Target, a GntR-family transcriptional regulator from Roseobacteraceae: MTNAEDQPTAELTILQLLAGTVLDANQNITFQIFDILRDLIVSVRLRPGQRLSEKEIAAALCTSKTPVREAMIRLDEIKLVRIVPQSGTYVTKISVSRYRTACFIRLQLELGAVRGAALTPDPHQSIAVLDGILSQTAKAIAQEDDAAFCTLDDAFHRQLFIMAGFKDAWSTARRTQFDVNRVRHIRRMQRIITGPAQLADHQAIVDAIRAQDGARAEDALRAHIGDLDRQISALVRDDKMRGFIALEDSI
Starting binder, a 65-residue minibinder: MSFDFIDPFDYLDIVDDKAPSEFTEEDRRKMRYALRRYGSSFYRDYLVGIAGMSEEEFDELLRSI

Modelled complex:
Amino acid sequence: MTNAEDQPTAELTILQLLAGTVLDANQNITFQIFDILRDLIVSVRLRPGQRLSEKEIAAALCTSKTPVREAMIRLDEIKLVRIVPQSGTYVTKISVSRYRTACFIRLQLELGAVRGAALTPDPHQSIAVLDGILSQTAKAIAQEDDAAFCTLDDAFHRQLFIMAGFKDAWSTARRTQFDVNRVRHIRRMQRIITGPAQLADHQAIVDAIRAQDGARAEDALRAHIGDLDRQISALVRDDKMRGFIALEDSI
Amino acid sequence: MSFDFIDPFDYLDIVDDKAPSEFTEEDRRKMRYALRRYGSSFYRDYLVGIAGMSEEEFDELLRSI
């Protein structure tokens, strides 16, 4: 165990990831466990294929196994874990077919949002919010604060839906995006996509919105997100992604 | 309503849609959970640093929930 070269990029234990986490006894315990684990899975701190122990999770959170099991059943229902009888519970690998569906939905909704944002009358205040988000994103990049970066990225896209008059559609879009977000986190971990490049893409979108140029805004969003075929090809052909993809969903 | 899905933006949605005098007890429960889960620094940076809320307004918001 003295040779650390066999521990290259920390698959952290569930005990390490949950260290210091305290459940609020005044809130639904099962929901809190579900919410915490979902965030760890989507942010890829719990990696695709990683085995999860209900006993270890219960111990780490100072709770019984019953609400942990209930949370695992809910995670299984949304395909973030897979419960295998007599074997254990595992974080799911990326399904290419589910990823393709999520990418299609994201692209269509985001194109509508960005065009609507560019056509918003009197956009001064909304553009100031977008500029502020980009400023804070630059600070998160400089500080290497990946959690802040990801939240600010979500805030940016949410603002486009707000400007377009479709804030309620944002929550719908987010519910379909777990696998898109997992892939984005893996790509950032592996430096396939970088904070500065994404910030530059967002700036191009804001510039188009400031110019009130809907076609330019759509083009900038397409350049940022990529067309569906490009997104799927990038997933399937990338050697760095191969270990995270479910074999049966290969294209 | 349960807390089946709470994310950072549930807090911001409530603040966007309502004045503090309009918050329901369920709104306050969601907001308190979000603050414990995600920390007050994000909400201060966003609401004060980006959205134009004053520091005094933010401090009052925290006291109201």

GntR-family proteins are bacterial transcription factors that bind DNA. The site used here is mostly helical. One part gathers the target's F31, Q32, D35, I36, R38 and D39, with the loop V22, L23, D24 and Q27 beside it. Another holds the target's V129, G132, I133 and Q136. A third, rich in positive charge, includes the target's R158, K167, R174 and R175, with A155, W170 and F178 among them.

The starting binder meets this surface with an N-terminal loop and three helices. Its loop places F3, F5 and I6 near the target's aromatic residues. Its helix 1 offers F9 and a row of acids, its helix 2 brings Y33, R36 and R37, and its helix 3 adds F42, Y46 and I50.

Every structure and every shift in binding described here is computed, not measured. Each variant is compared with the baseline, meaning the best design so far, and a replacement is carried forward only when it gives a new baseline.

## F9->D

Say what F9->D does to the interaction with the target. In the baseline, the binder's F9, on helix 1, lies against the target's D154, A155 and R158.

Result: it loosens the predicted interaction, by a large margin, and the baseline stays. The model gives no reliable placement for D9, so its contacts can't be read. A likely reason is that aspartate gives up a broad aromatic surface and puts a negative charge close to the target's D154.

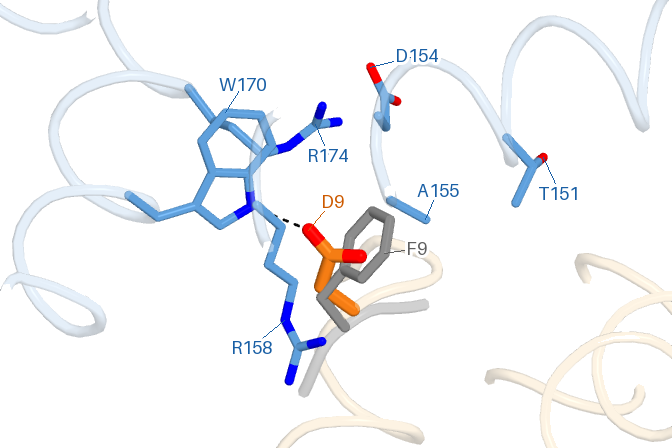
Binder F9->D, with the old side chain in gray, the new one in orange and the target's residues, including D154, A155 and R158, in blue. The close-ups each come from a single predicted structure, whose polar contacts are dashed; the text goes by what most predictions agree on, which may be fewer bonds.

## R36->H

Judge the R36->H variant: does predicted binding to the target drop? The binder's R36, on helix 2, forms a salt bridge with the target's D24 and rests against it.

Result: no, predicted binding climbs, and this variant becomes the baseline. The H36 side chain hydrogen-bonds to the backbone of the target's V22 and still lies against D24. The salt bridge is gone, so the new polar contact probably more than makes up for it.

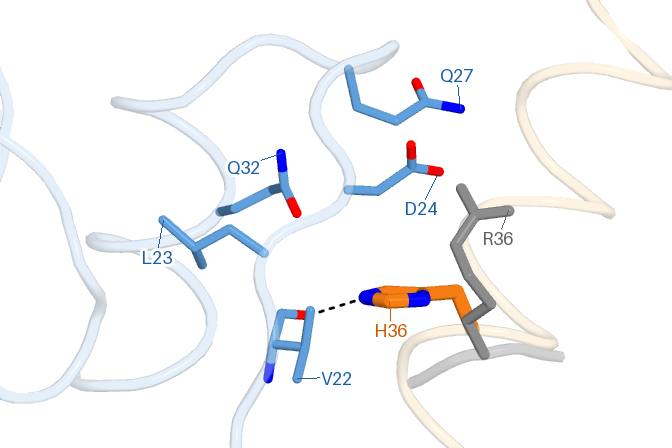
Binder R36->H beside the target's loop residues V22, L23, D24 and Q27.

## F5->Y

Real talk, is F5->Y bad news for binding? The binder's F5, in the N-terminal loop, makes only slight contact with the target's D35.

Result: no, it's neutral news in the prediction, and the baseline stays. Y5 settles against the target's R38 and R175. Tyrosine keeps the aromatic ring and adds a hydroxyl, a modest change that may explain why so little shifts.

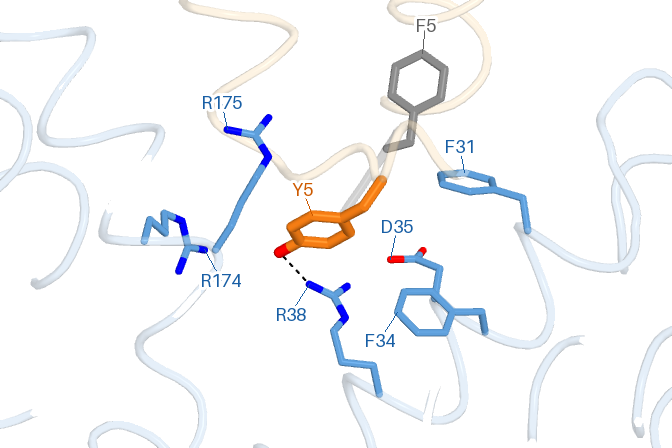
Binder F5->Y among the target's F31, F34, D35, R38, R174 and R175.

## Y46->G

Does Y46->G undermine what the baseline already does well against the target? The binder's Y46, on helix 3, lightly touches the target's V129, I133, A155, R158 and Q159.

Result: yes, it undermines it badly, according to the prediction, and the baseline stays. No dependable pose emerges for G46. Glycine has no side chain to fill the space tyrosine occupied, and it tends to make a helix less stable; either could contribute.

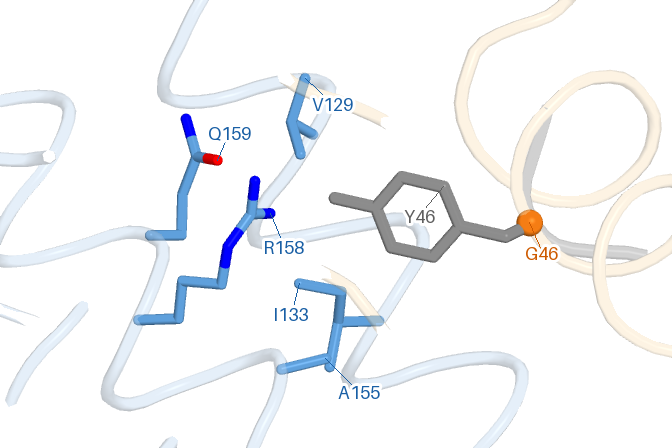
Binder Y46->G near the target's V129, I133, A155, R158 and Q159.

## F9->Y with R37->Y

Had the design carried F9->Y and R37->Y together, would the binder be expected to hold the target more firmly? F9 lies against the target's D154, A155 and R158. The binder's R37, on helix 2, forms salt bridges with the target's D35 and D39 and rests against I36.

Result: no, far less firmly in the prediction, and the baseline stays. Y9 shifts toward the target's R158, W170 and R174. Y37 hydrogen-bonds to D39 and to the backbone of D35 and I36, but a neutral tyrosine can't replace arginine's salt bridges. Elsewhere, the binder's D10 loses its salt bridge with the target's R174. The two replacements can't be judged separately.

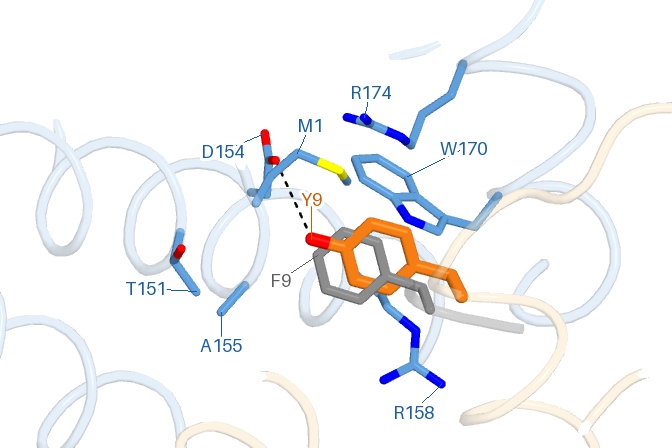
Binder F9->Y, from the paired variant, near the target's D154, A155, R158, W170 and R174.

## I6->L with D16->E

For the variant joining I6->L and D16->E, indicate the direction of any predicted change in binding. The binder's I6, in the loop, only grazes the target's D35 and R38. Its D16, on helix 1, forms a salt bridge with the target's R158.

Result: upward; predicted binding improves, and both replacements enter the baseline. L6 now lies against the target's F31, and its backbone hydrogen-bonds to R38. E16 forms salt bridges with both R158 and K167, perhaps because glutamate is longer than aspartate. The gain belongs to the pair, since neither replacement is tested alone.

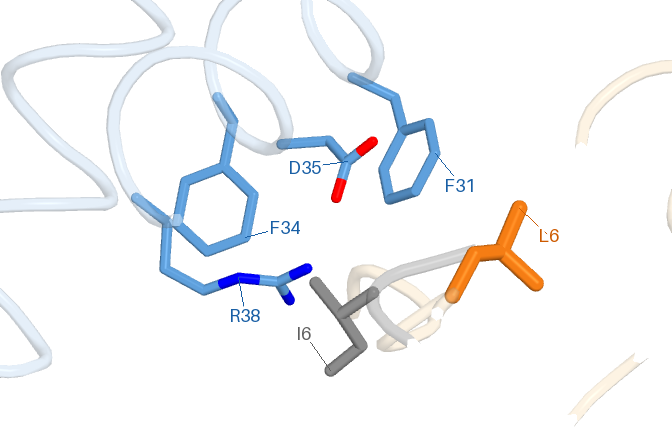
Binder I6->L, from the paired variant, beside the target's F31, F34, D35 and R38.

## F5->Y with R29->E

Say what F5->Y plus R29->E does to the interaction with the target. F5 now lies against the target's F34, R38, R175 and F178. The binder's R29, on helix 2, hydrogen-bonds to the target's Q27 through both side chain and backbone, and rests against it.

Result: nothing notable; the predicted interaction holds, and the baseline stays. Y5 keeps no steady contact with the target, and E29 only brushes Q27. The visible losses would suggest a decline, so the contacts don't explain the level result.

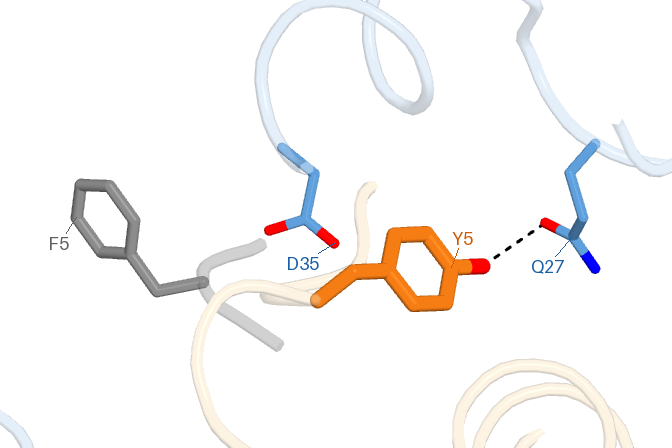
Binder F5->Y, from the paired variant, with the old binder laid onto the new pose and the target's Q27 and D35 shown.

## D4->E with L12->Y

Judge the variant with D4->E and L12->Y: does predicted binding to the target drop? The binder's D4, in the loop, has slight contact with the target's F31. Its L12, on helix 1, has slight contact with R158.

Result: yes, it drops in the prediction, and the baseline stays. E4 touches F31 as lightly as before, while Y12 now lies against R158. The binder's Y46 loses its contact with the target's I133. Perhaps the bulkier Y12 disturbs the fit, but the paired test leaves that open.

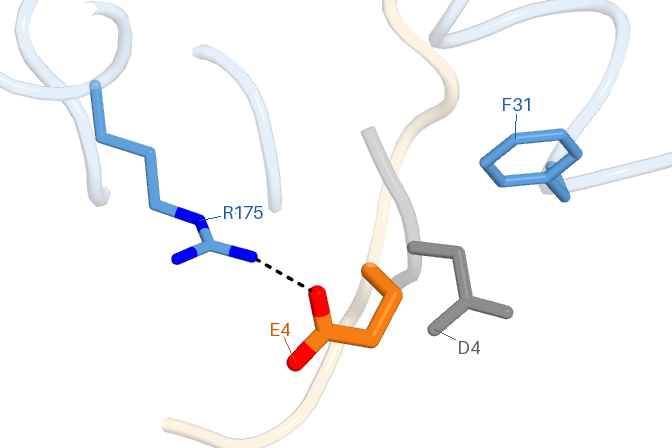
Binder D4->E, from the paired variant, near the target's F31 and R175.

## R29->E

Real talk, is R29->E on its own bad news for binding? R29 still has its hydrogen bonds to the target's Q27 and rests against that residue.

Result: no, good news: predicted binding rises, and E29 joins the baseline. E29 itself merely skims Q27, so its own contacts don't explain the gain. Changes appear in the loop instead: the binder's F5 meets the target's F31 and hydrogen-bonds to R38 through its backbone, and L6 reaches R174. The same replacement gave no gain alongside F5->Y, which hints that Y5 may have offset it.

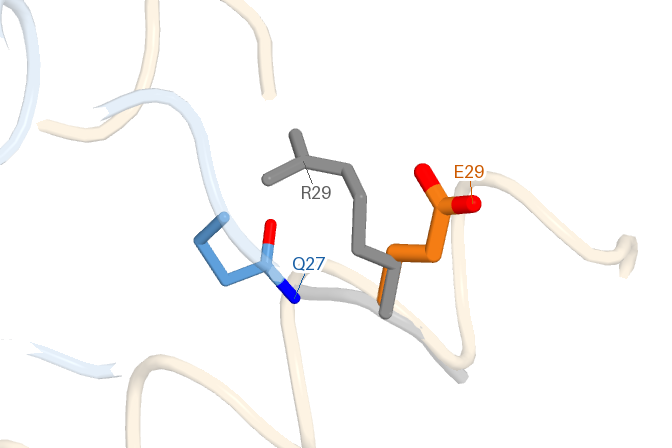
Binder R29->E beside the target's Q27.

## I50->S

Does I50->S undermine what the baseline already does well against the target? The binder's I50, on helix 3, nestles against the target's V129, G132, I133 and Q136.

Result: yes, the prediction has it undermined severely, and the baseline stays. S50 keeps contact only with I133. Serine is smaller and more polar than isoleucine, so it probably fills this largely nonpolar patch poorly.

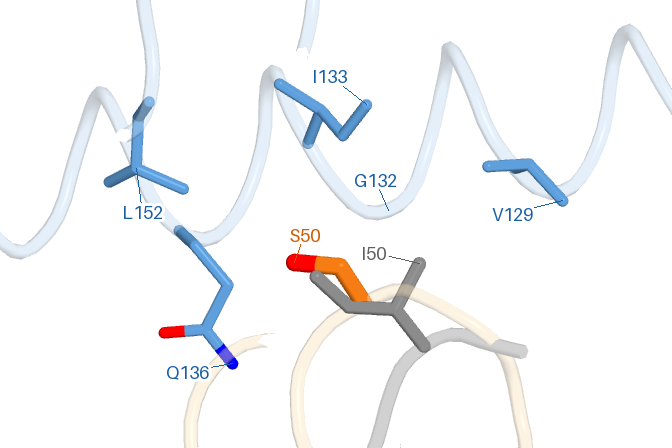
Binder I50->S near the target's V129, G132, I133, Q136 and L152.

## L6->Y

Had the design carried L6->Y, would the binder be expected to hold the target more firmly? L6 now lies against the target's R38, R174, R175 and F178, and its backbone hydrogen-bonds to R38.

Result: no, less firmly in the prediction, and the baseline stays. Y6 keeps the backbone hydrogen bond but turns to F31, leaving the other side-chain contacts behind. The binder's F5 also loses its contact with F31 and its backbone bond to R38. Tyrosine is probably too bulky to sit where leucine did.

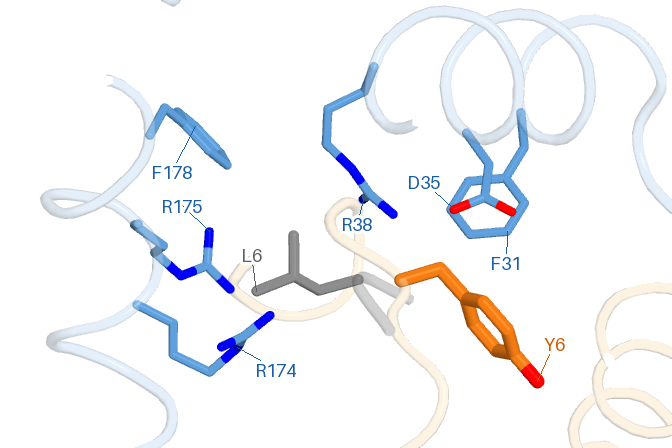
Binder L6->Y among the target's F31, D35, R38, R174, R175 and F178.

## F5->Y with Y33->L

For the variant combining F5->Y and Y33->L, indicate the direction of any predicted change in binding. F5 lies against the target's F31, with a backbone hydrogen bond to R38. The binder's Y33, on helix 2, rests against the target's F31, Q32 and D35 and hydrogen-bonds to D35.

Result: downward; predicted binding deteriorates, and the baseline stays. Y5 moves to the target's F34, I78 and R175, while L33 touches Q27 and Q32. Leucine has no polar side-chain group to restore the bond to D35, a likely part of the cost, though Y5 could also contribute.

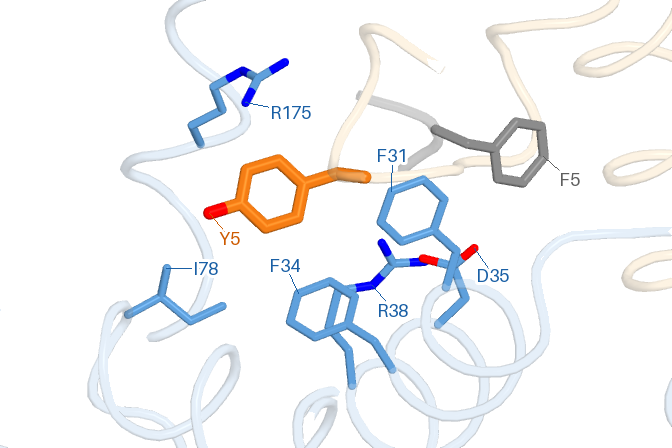
Binder F5->Y, from the paired variant, near the target's F31, F34, R38, I78 and R175.

## F5->L with L12->I

Say what F5->L together with L12->I does to the interaction with the target. F5 has its contact with the target's F31 and its backbone bond to R38; L12 only grazes R158.

Result: it loosens the predicted interaction greatly, and the baseline stays. L5 lies against the target's R38, R175 and F178, and I12 touches R158 as faintly as L12 did. Losing the aromatic ring at position 5 may matter, but the contacts don't account for so large a fall, and the pair isn't separated.

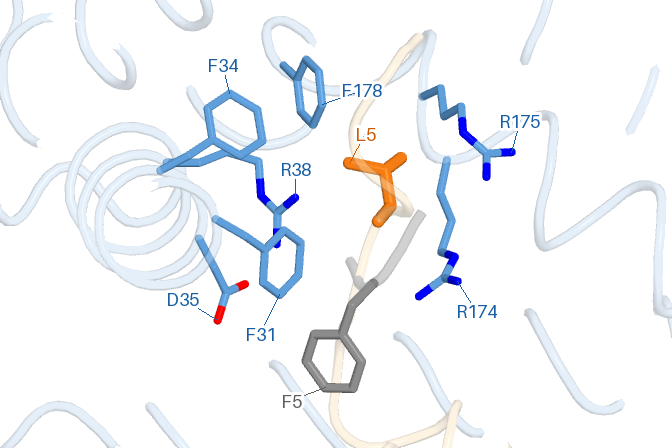
Binder F5->L, from the paired variant, near the target's F31, R38, R174, R175 and F178.

## F3->Y with H36->R

Judge the variant with F3->Y and H36->R: does predicted binding to the target drop? The binder's F3, in the loop, brushes the target's F31. H36 hydrogen-bonds to the backbone of V22 and rests against D24.

Result: yes, it drops in the prediction, and the baseline stays. Y3 touches F31 just as lightly. R36 still meets D24 but lacks the bond to V22, which probably contributes and agrees with the earlier gain from R36->H. F3->Y may also play a part.

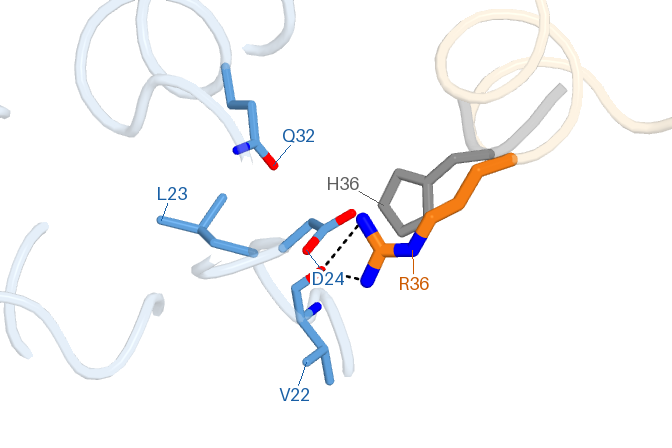
Binder H36->R, from the paired variant, beside the target's V22, L23, D24 and Q32.

## L6->E

Real talk, is L6->E bad news for binding? L6 lies against the target's R38, R174, R175 and F178 and keeps its backbone bond to R38.

Result: yes, predicted binding suffers heavily, and the baseline stays. E6 retains the backbone bond but otherwise meets only F31. Despite the arginines nearby, no salt bridge appears, so the charged side chain probably gives up nonpolar contact without gaining a partner.

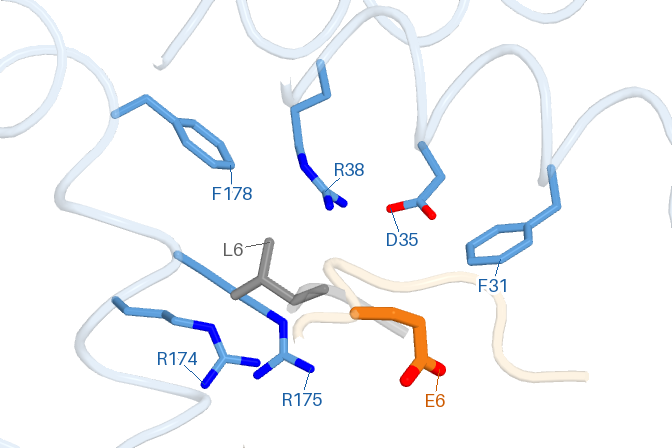
Binder L6->E among the target's F31, D35, R38, R174, R175 and F178.

## E16->D with Y46->I

Does E16->D with Y46->I undermine what the baseline already does well against the target? E16 forms salt bridges with the target's R158 and K167, and Y46 lies against I133.

Result: yes, the prediction shows it undermined severely, and the baseline stays. Neither new residue has a trustworthy placement. Isoleucine lacks tyrosine's aromatic ring and aspartate is shorter than glutamate; either loss could matter, and this test can't divide the blame.

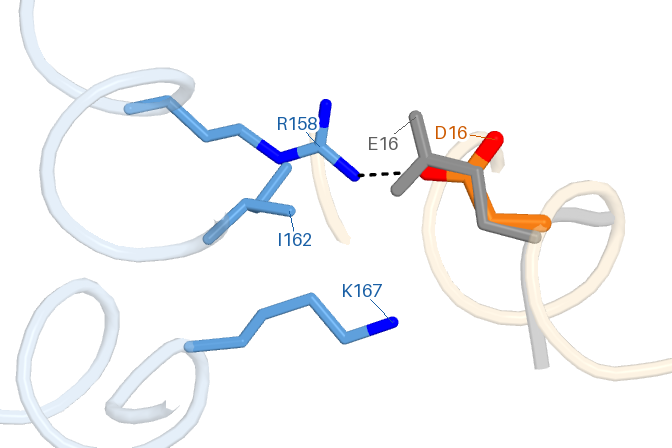
Binder E16->D, from the paired variant, near the target's R158, I162 and K167.

## D17->Y

Had the design carried D17->Y, would the binder be expected to hold the target more firmly? The binder's D17, on helix 1, forms a salt bridge with the target's K167.

Result: no, less firmly in the prediction, and the baseline stays. Y17 rests against K167, but the neutral ring can't form that salt bridge. The binder's E16 also loses its own salt bridge with K167, so weaker charge pairing is the likely reason.

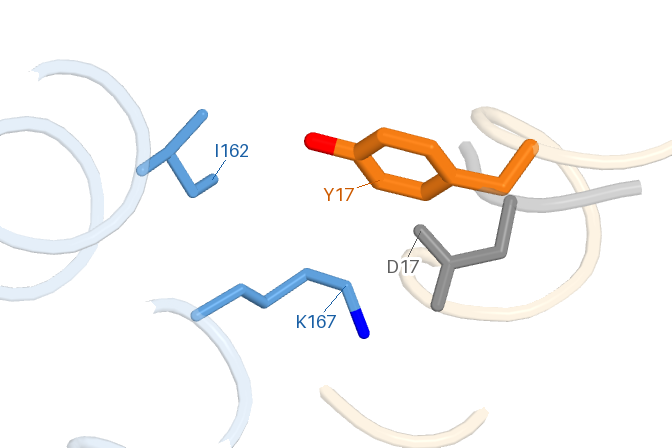
Binder D17->Y near the target's I162 and K167.

## The final design

The overall best is the baseline set by R29->E. It carries I6->L, D16->E, R29->E and R36->H, and is predicted to bind far better than the starting design.

Final binder: MSFDFLDPFDYLDIVEDKAPSEFTEEDREKMRYALHRYGSSFYRDYLVGIAGMSEEEFDELLRSI

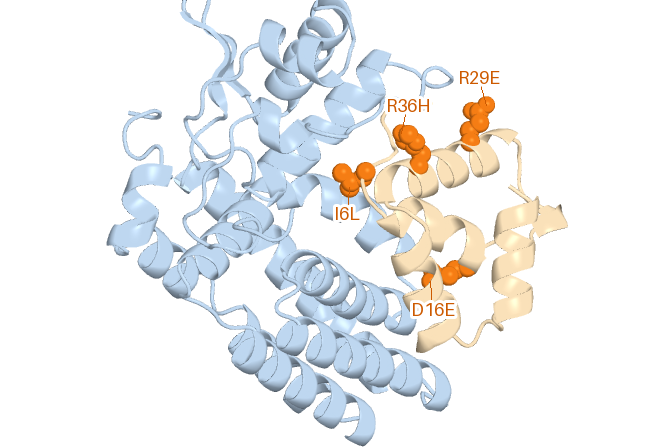
The whole final complex, with the target in pale blue, the binder in pale orange and the side chains that differ from the start as orange spheres.

## What this target wants from a binder

The predictions favor nonpolar side chains at the core of the contact. On the binder, I50 suits the patch around the target's V129 and I133, where serine does poorly. Y46 beside it looks important: glycine is very costly, and isoleucine also fails, though only in a pair. F9 belongs against the target's A155, R158 and W170. Aspartate there is very costly, while tyrosine is tested only alongside a change at R37.

In the loop, leucine at position 6 is favored over tyrosine and, more strongly, over glutamate. Its advantage over isoleucine rests on a paired test. Phenylalanine is the safer choice at position 5: tyrosine alone is neutral in an early baseline, and no variant with tyrosine or leucine there improves on its baseline.

Acids on helix 1 suit the target's R158, K167 and R174. D17 is better left acidic, and glutamate at 16 can reach both R158 and K167, although its separate value is unproven.

On helix 2, histidine at 36 is favored over arginine, probably for its bond to the backbone of V22. Glutamate at 29 is also favored, for reasons its contacts don't show. Keeping Y33 and R37, which pair with the target's D35 and D39, is sensible, but both are tested only in combination.

What to avoid, on these predictions, is a polar or charged side chain in the nonpolar contacts, a neutral one where an acid meets K167, and the assumption that a new contact always means stronger binding.